Substitutions in an antibody Fv against an ACT domain-containing protein

The starting design is an antibody Fv that lies across the strands of an ACT domain-containing protein from rosids, making contact mostly through its heavy chain. All structures and binding outcomes here are computed predictions, not measurements.

Target sequence: MELFRPLRVAVVSRGPDTELLVANPVELSGRGRPLVFHDITLALKNLNIQIFSVEIGRHMIRDREWEVYRILLEEGDSHHVSRNMIEEGVRKLLMGWE

Starting design: VH: EVQLVESGGGLVQPGGSLRLSCAASGFTLNDVAMHWVRQAPGKGLEWVASIFVPLDFISYADSVKGRFTISADTSKNTAYLQMNSLRAEDTAVYYCARSDDPDDNFNPSTQTLDYWGQGTLVTVSS VL: DIQMTQSPSSLSASVGDRVTITCRASQSISNELAWYQQKPGKAPKLLIYSASSLQSGVPSRFSGSRSGTDFTLTISSLQPEDFATYYCQQTYSVSTFGQGTKVEIK

Predicted structure:
């Protein structure tokens, strides 16, 4: 059985900004992880972090298509929580896909 | 054969700018992350910046945020580091490096660096 | 950021000796640790990834292990070409390196 390919979660800094990336394999859309954006917002609410902006797109990487959420976090809020805590908090709520 | 060749280093005064290039051969940048790591004279290694090229997903060390910009040009198979507002503490050999994570780790700042260039020296001095 | 404390800072050993180098992480990092070798005037070279996996083309005398937050690089029988400085790198979060261990051959 081929390994199930779960969502990917990453948190990085771009200059003064903190960006959250969540990527979901497109072939799992409709049958895969539902409520991805809802759970992202819930995880960030639990960390008292607000969203500045969201961009959603599709990207082909290594012959696999991904639905990618790029989420710029409110600058002041993200400075109160480590990048590791953001990533773990988001991944924990999305974990059912790994 | 995988090779990475850095260029663009040199002597610059504080507050100046340099642009480093990293020409890649033996692979294409399309599915990899590219990195810059520096080593001050007689010191250890310090990660500087990374780009996951497929998503233009970029991360910087706190020491260079707002001053350095990493980029990649897949048509030239070359990564770049634009360094502005240079300081004496930026003096180092700058290495470019590659990572190619088959498990689709998209976070460029958390990857193992499997191939390195030979480095280019940047000296920031009055 | 996660601090990597590498020890010893330097050591001298004879050809054929078993050599161990340790990195300690300031928190749990799972198996997200790599080891690099850097010879004077050269770029670093990847030896070990994921704490214990040997990179292709690296001699089998090199091995890595983990005990909790302590990670060990072992050279089972030191060779003259192993004169170098060794660095660990954590990749659990924003990458950080140990300060290095210089290995000198007697």
């Amino acid at each position: 059985m081929e390994l199930f390919r779960p969502l990917r979660v990453a948190v990085v800094s771009r200059g003064p900004d903190t960006e959250l990336l969540v990527a979901n394999p497109v072939e799992l859309s409709g049958r895969g992880r539902p409520l991805v954006f809802h759970d992202i917002t819930l995880a960030l609410k639990n960390l008292n972090i607000q969203i500045f902006s969201v961009e959603i797109g599709r990207h082909m990487i290594r012959d696999r298509e991904w639905e990618v959420y790029r989420i710029l976090l409110e600058e002041g809020d993200s400075h109160h929580v480590s990048r590791n805590m953001i990533e773990e908090g988001v991944r924990k709520l999305l974990m059912g896909w790994e | 054969e995988v090779q990475l060749v850095e260029s663009g280093g040199g002597l610059v005064q504080p507050g100046g700018s340099l642009r480093l290039s990293c020409a890649a051969s033996g692979f294409t940048l399309n599915d990899v992350a590219m990195h810059w790591v520096r080593q001050a004279p007689g010191k250890g290694l310090e990660w500087v910046a990374s780009i996951f090229v497929p998503l233009d997903f970029i991360s910087y060390a706190d020491s260079v945020k707002g001053r350095f910009t990493i980029s990649a040009d897949t048509s030239k198979n070359t990564a770049y580091l634009q360094m502005n507002s240079l300081r004496a503490e930026d003096t180092a050999v700058y290495y470019c490096a590659r990572s190619d994570d088959p498990d689709d780790n998209f976070n460029p700042s958390t990857q193992t660096l499997d191939y390195w260039g030979q480095g280019t020296l940047v000296t920031v001095s009055s | 950021d996660i601090q990597m404390t590498q020890s010893p800072s330097s050591l001298s050993a004879s050809v054929g000796d078993r050599v161990t180098i340790t990195c300690r992480a300031s928190q749990s990092i799972s198996n997200e640790l790599a080891w690099y070798q850097q010879k004077p005037g050269k770029a670093p070279k990847l030896l070990i990834y994921s704490a214990s996996s040997l990179q292709s083309g690296v001699p089998s005398r090199f091995s890595g292990s983990r005990s909790g937050t302590d990670f060990t690089l072992t050279i089972s029988s030191l060779q003259p070409e192993d004169f170098a400085t060794y660095y660990c790198q954590q990749t659990y979060s924003v990458s950080t390196f140990g300060q290095g261990t210089k290995v000198e051959i007697k």

Numbering is sequential along each chain. In CDR-H2, heavy-chain Leu55 rests on target His59, Ile61 and Val68, and heavy-chain Phe57 covers target Ala10, Val12, Glu19 and Leu21. In CDR-H3, heavy-chain Phe106 meets target Arg8, Ala23, Ile61 and Trp66, while nearby aspartates pair with target arginines. This design is the first lead.

Round 1. Heavy-chain Phe52 rests on target Ile61, and heavy-chain Asn107 on target Ala10. What does Phe52Gln/Asn107Asp do?

Prediction: It badly underperforms the starting design in silico and cannot be placed reliably on the target. Added polarity beside nonpolar side chains may be responsible, through either substitution.

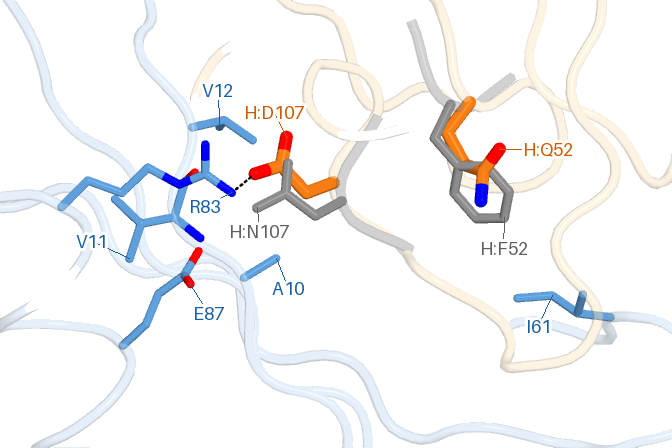
Heavy-chain Phe52Gln/Asn107Asp near target Ala10 and Ile61, with old side chains gray, new ones orange and target residues blue. Here and below, any dashes link polar atoms that lie close in one sampled model; the text follows the consensus of the predictions, so the two can differ.

Round 2. Heavy-chain Asp56 grazes target Arg14 and Arg70, and heavy-chain Asp100 forms a salt bridge with target Arg62. How does Asp56Gln/Asp100Trp fare?

Prediction: It roughly matches the current lead, which stays. The glutamine still grazes target Arg70, and the tryptophan lies against target Arg62, perhaps compensating for the lost charge pair.

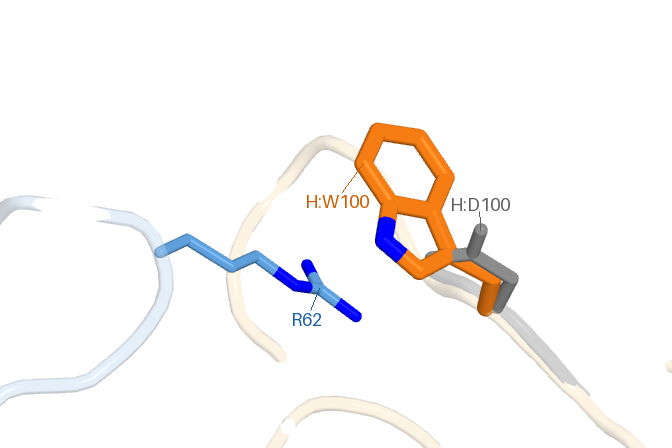
Heavy-chain Asp100Trp beside target Arg62.

Round 3. Light-chain Ser93 brushes target Asn84, and light-chain Val94 leans on target Arg83. What follows from Ser93Thr/Val94Glu?

Prediction: The variant outperforms the current lead in silico, and both substitutions are carried forward. The threonine makes no steady contact, while the glutamate forms a salt bridge with target Arg83. Matching this helix residue's positive charge is the likelier benefit, though neither substitution is tested alone.

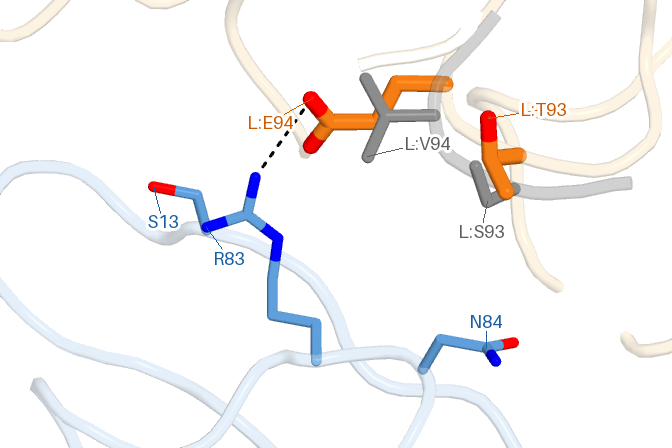
Light-chain Ser93Thr/Val94Glu with target Ser13, Arg83 and Asn84.

Round 4. Heavy-chain Asn105 skims the target around Arg8 and Glu87, while heavy-chain Phe106 sits among target Arg8, Leu21, Ala23, Ile61 and Trp66. What happens with Asn105Gln/Phe106Val?

Prediction: It underperforms by a wide margin, with no dependable binding position. Valine is probably too small to span the surface the ring covers.

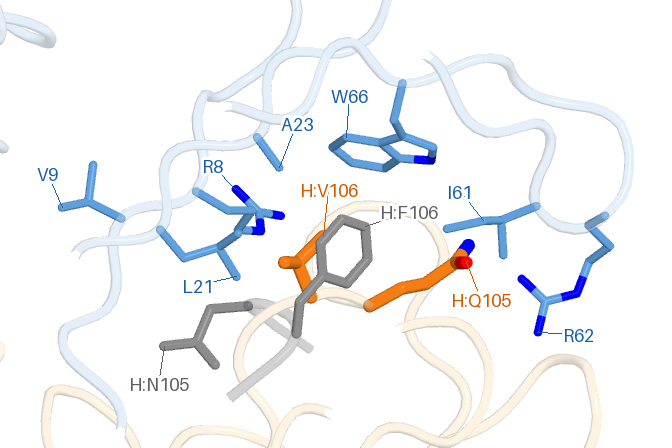
Heavy-chain Asn105Gln/Phe106Val with target Arg8, Leu21, Ile61 and Trp66.

Round 5. In the current lead, heavy-chain Asp100 and Asp103 only brush target Arg62 and Arg8, respectively. Does Asp100Ser/Asp103Asn change anything?

Prediction: Performance is about level, and the lead stays. The binder sits differently, and neither new residue holds a contact, suggesting that these two charges are dispensable here.

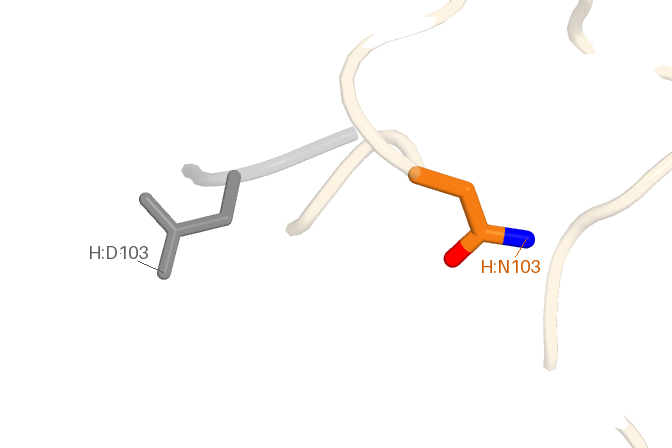
Heavy-chain Asp103Asn, with the old binder laid onto the new pose.

Round 6. Heavy-chain Phe52 and Phe106 both touch target Ile61, the latter within its broader patch. How does Phe52Tyr/Phe106Ile compare?

Prediction: It underperforms severely in silico. The tyrosine hardly reaches target Ile61, and the isoleucine contacts target Arg8 and Ala10, leaving the rest of the patch. Reduced nonpolar coverage is a plausible cause.

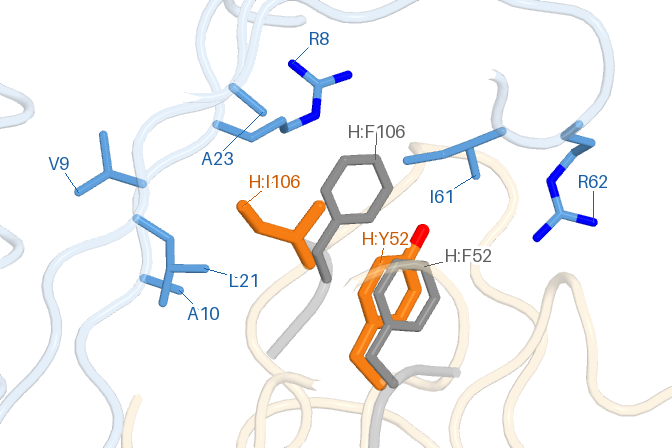
Heavy-chain Phe52Tyr/Phe106Ile with target Arg8, Ala10 and Ile61.

Round 7. Heavy-chain Asp31 hydrogen-bonds to target Arg62, and heavy-chain Phe57 covers target Ala10, Val12, Glu19 and Leu21. What comes of Asp31Lys/Phe57Pro?

Prediction: The current lead far outperforms this variant, whose placement is uncertain. Lysine may repel target Arg62, while proline removes the aromatic ring and could distort the loop.

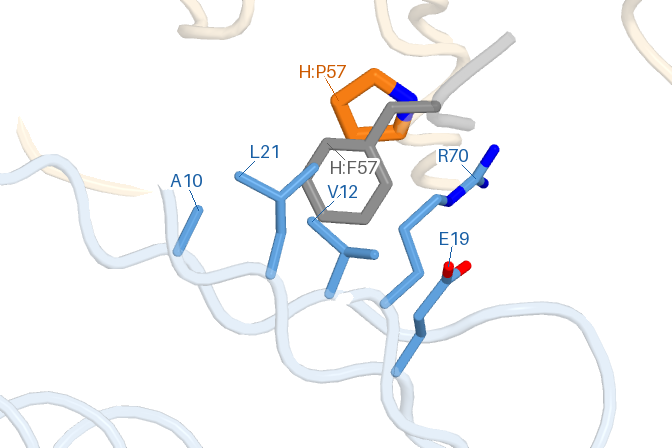
Heavy-chain Phe57Pro, laid onto the earlier pose, near target Val12, Glu19 and Leu21.

Round 8. Heavy-chain Asp101 hydrogen-bonds through its backbone to target Arg62, and heavy-chain Asn105 lies loosely near target Arg8. What does Asp101Trp/Asn105Asp bring?

Prediction: Little changes, so the lead is retained. The tryptophan rests on target Arg62, and the new aspartate has no lasting contact. Heavy-chain Asp104 trades its salt bridge with target Arg62 for one with target Arg64, so gains and losses may cancel.

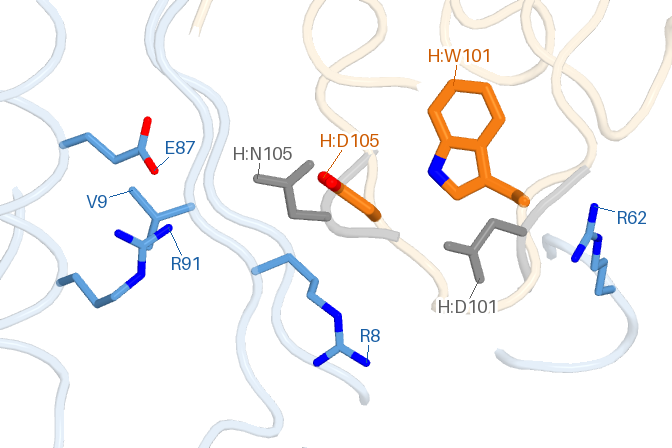
Heavy-chain Asp101Trp/Asn105Asp with target Arg8, Arg62 and Glu87.

Round 9. Heavy-chain Phe57 covers the patch around target Val12, and heavy-chain Ile58 skims target Val12, Ser13 and Arg14. What is the effect of Phe57His/Ile58Tyr?

Prediction: It underperforms heavily in silico. Yet the histidine hydrogen-bonds to target Glu19 and Arg70, and the tyrosine makes backbone hydrogen bonds with target Ser13 and Gly15. These gains do not explain the result; possibly polar contacts cannot replace phenylalanine's hydrophobic packing.

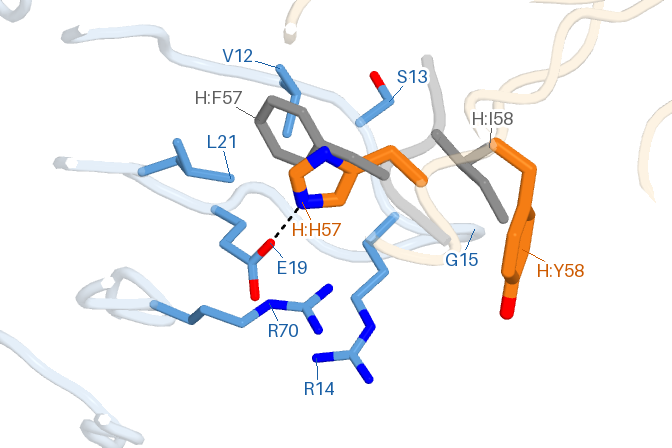
Heavy-chain Phe57His/Ile58Tyr with target Ser13, Gly15, Glu19 and Arg70.

Round 10. Heavy-chain Pro102 grazes target Arg8 and Arg62, while light-chain Glu32 has no steady target contact. How does heavy-chain Pro102Ile with light-chain Glu32Lys do?

Prediction: This pair outperforms the current lead and is carried forward. The isoleucine settles against target Arg62, the lysine stays out of contact, and heavy-chain Leu55 reaches target Leu21. Extra packing or a freer loop may help, but the lysine could also contribute indirectly.

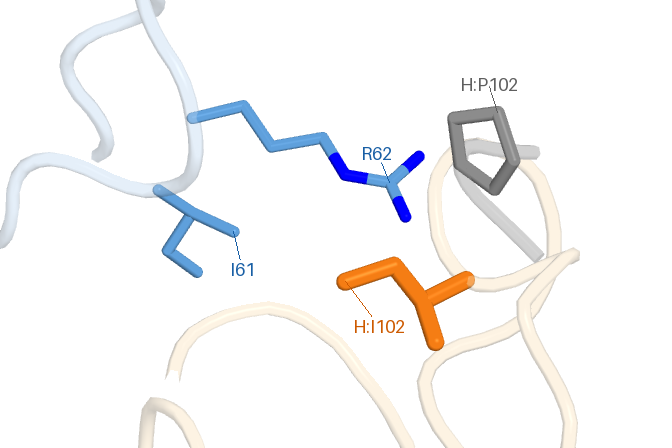
Heavy-chain Pro102Ile beside target Ile61 and Arg62.

Round 11. Heavy-chain Asp104 forms a salt bridge with target Arg8, which also borders the patch under heavy-chain Phe106. What results from Asp104Tyr/Phe106Gly?

Prediction: The variant underperforms in silico. It adopts another pose, with the tyrosine on target Glu55 and the glycine just reaching target His59. Losing both charge pair and ring probably frees the loop from its site.

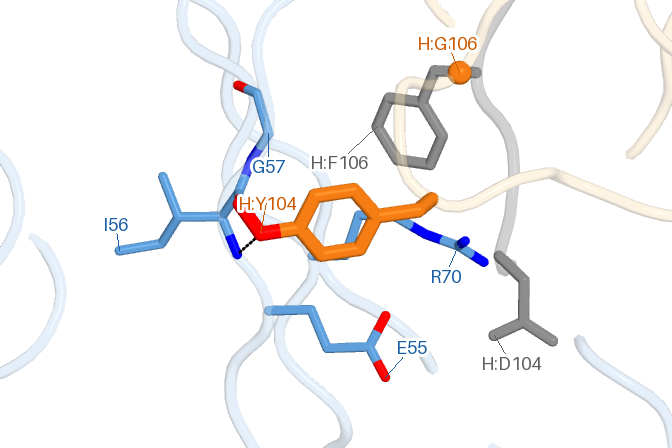
Heavy-chain Asp104Tyr/Phe106Gly near target Glu55 and Arg70, with the old binder laid onto the new pose.

Round 12. Heavy-chain Phe106 occupies its patch by target Trp66, and light-chain Tyr92 hydrogen-bonds to target Glu88. What about heavy-chain Phe106Tyr with light-chain Tyr92Ile?

Prediction: It underperforms the current lead. The binder shifts, placing the new tyrosine on target Leu21, His59, Val68 and Arg70 and leaving the isoleucine without a steady partner. The hydroxyl may suit the original patch poorly, or the lost hydrogen bond may matter.

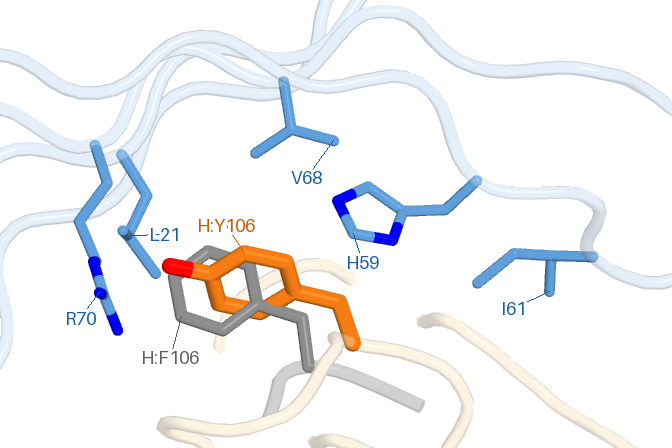
Heavy-chain Phe106Tyr near target Leu21, His59 and Val68, with the old binder laid onto the new pose.

Round 13. Heavy-chain Phe57 lies over target Val12 and its neighbors, and light-chain Thr93 now touches target Asn84. How does heavy-chain Phe57Met with light-chain Thr93Glu perform?

Prediction: In silico, the pair underperforms. In a changed pose, the methionine meets target Ile61 and Trp66, and the glutamate holds no contact. A flexible side chain may anchor the loop less well than a flat ring.

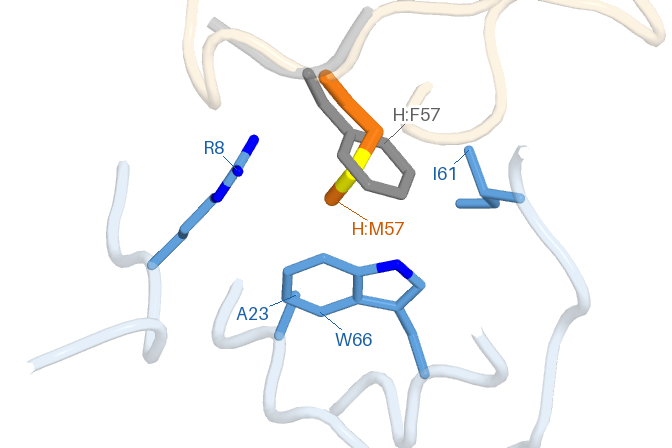
Heavy-chain Phe57Met near target Ile61 and Trp66, with the old binder laid onto the new pose.

Round 14. Heavy-chain Phe57 and Phe106 cover adjoining patches that share target Leu21. Where does Phe57Tyr/Phe106Thr land?

Prediction: It greatly underperforms, and no trustworthy arrangement emerges. Both substitutions add polarity and threonine sheds bulk, which likely suits these largely nonpolar patches poorly.

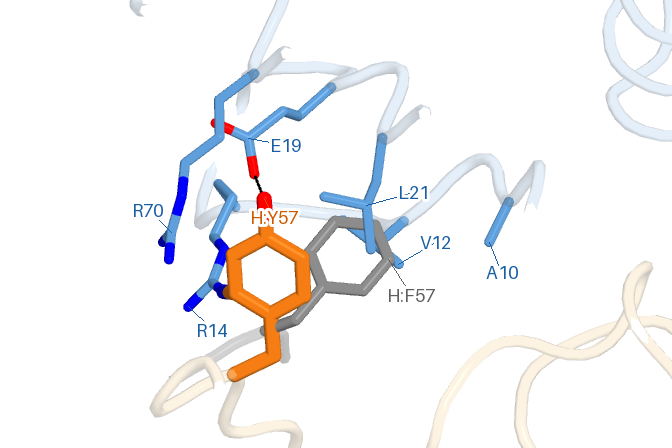
Heavy-chain Phe57Tyr with target Val12, Glu19 and Leu21.

Round 15. Heavy-chain Phe52 now only grazes target Ile61, and heavy-chain Ile58 skims target Val12, Ser13 and Arg14. What does Phe52Leu/Ile58Pro yield?

Prediction: It outperforms the current lead in silico and replaces it. The leucine has no steady contact, while the proline and heavy-chain Tyr60 rest on target Arg14, and heavy-chain Phe57 gains target Arg70. Proline may hold the backbone in a favorable shape, though its effect is not isolated.

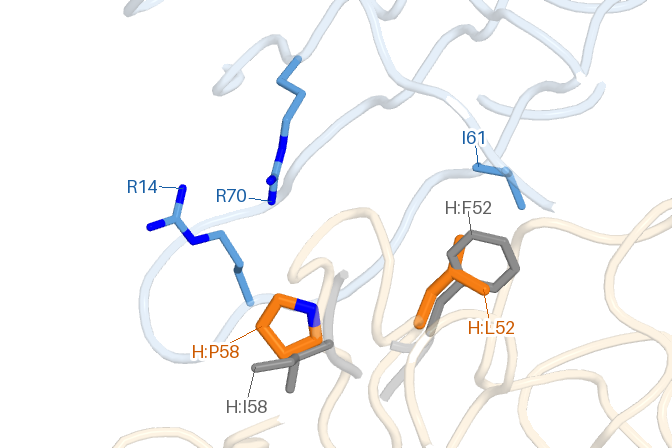
Heavy-chain Phe52Leu/Ile58Pro with target Arg14, Ile61 and Arg70.

Round 16. Heavy-chain Ser59 sits against target Val12, and heavy-chain Asn105 brushes target Arg8. How does Ser59Gln/Asn105Leu turn out?

Prediction: The variant underperforms sharply. The glutamine keeps target Val12 and the leucine finds target Ile61, but heavy-chain Tyr60 loses its backbone hydrogen bond with target Ser13. The larger glutamine may push the two backbones apart.

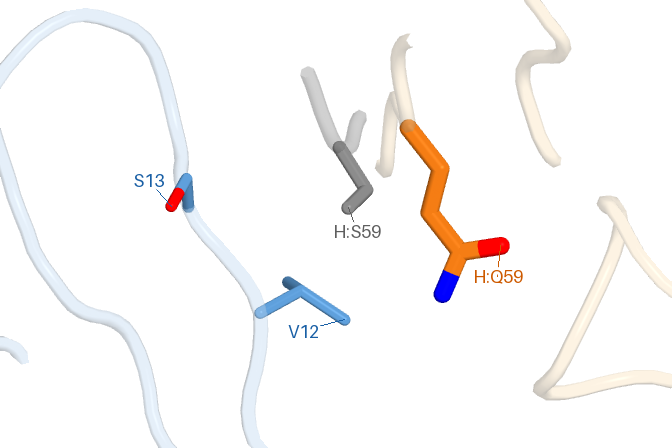
Heavy-chain Ser59Gln beside target Val12 and Ser13.

Round 17. Heavy-chain Phe57 spans target Ala10, Val12, Glu19, Leu21 and Arg70, and heavy-chain Pro58 touches target Arg14. What happens with Phe57Asn/Pro58Phe?

Prediction: It underperforms by a large margin in silico. The asparagine retains only target Leu21, and the new phenylalanine scarcely reaches target Val12 and Ser13. A ring one position along apparently cannot cover the same surface.

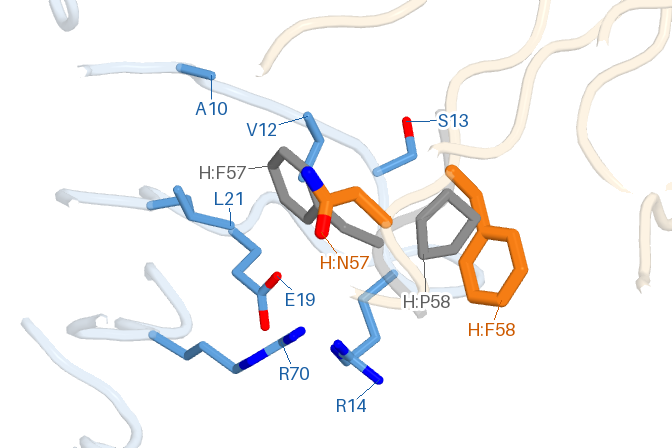
Heavy-chain Phe57Asn/Pro58Phe with target Val12, Arg14 and Leu21.

The best design is the lead from round 15, which far outperforms the start in silico and has a confidently predicted interface. It carries heavy-chain Phe52Leu/Ile58Pro/Pro102Ile and light-chain Glu32Lys/Ser93Thr/Val94Glu.

Final design: VH: EVQLVESGGGLVQPGGSLRLSCAASGFTLNDVAMHWVRQAPGKGLEWVASILVPLDFPSYADSVKGRFTISADTSKNTAYLQMNSLRAEDTAVYYCARSDDIDDNFNPSTQTLDYWGQGTLVTVSS VL: DIQMTQSPSSLSASVGDRVTITCRASQSISNKLAWYQQKPGKAPKLLIYSASSLQSGVPSRFSGSRSGTDFTLTISSLQPEDFATYYCQQTYTESTFGQGTKVEIK

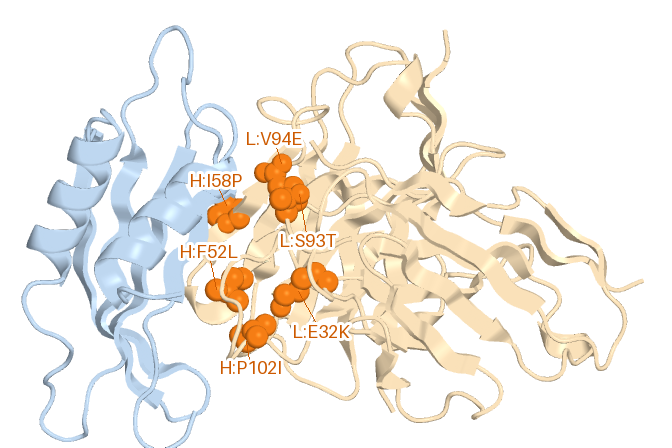
The final complex, with the target pale blue, the binder pale orange and side chains that differ from the start as orange spheres.

The predictions favor a hydrophobic center on the target's strands, with heavy-chain Phe57 over target Ala10, Val12 and Leu21, heavy-chain Phe106 against target Ala23, Ile61 and Trp66, and heavy-chain Leu55, never varied, alongside. Every variant replacing either phenylalanine underperforms, even with tyrosine, although each also carries a second substitution.

Around that center, they favor partners for the target's arginines: light-chain Glu94 for target Arg83, heavy-chain Asp104 for target Arg8, heavy-chain Asp31 for target Arg62 and heavy-chain Pro58 for target Arg14. Heavy-chain positions 100, 101 and 103 appear tolerant, and heavy-chain position 52 need not be aromatic. The changes they disfavor are smaller or more polar replacements for the two central rings and, more tentatively, added bulk at heavy-chain position 59, beside the backbone hydrogen bond to target Ser13.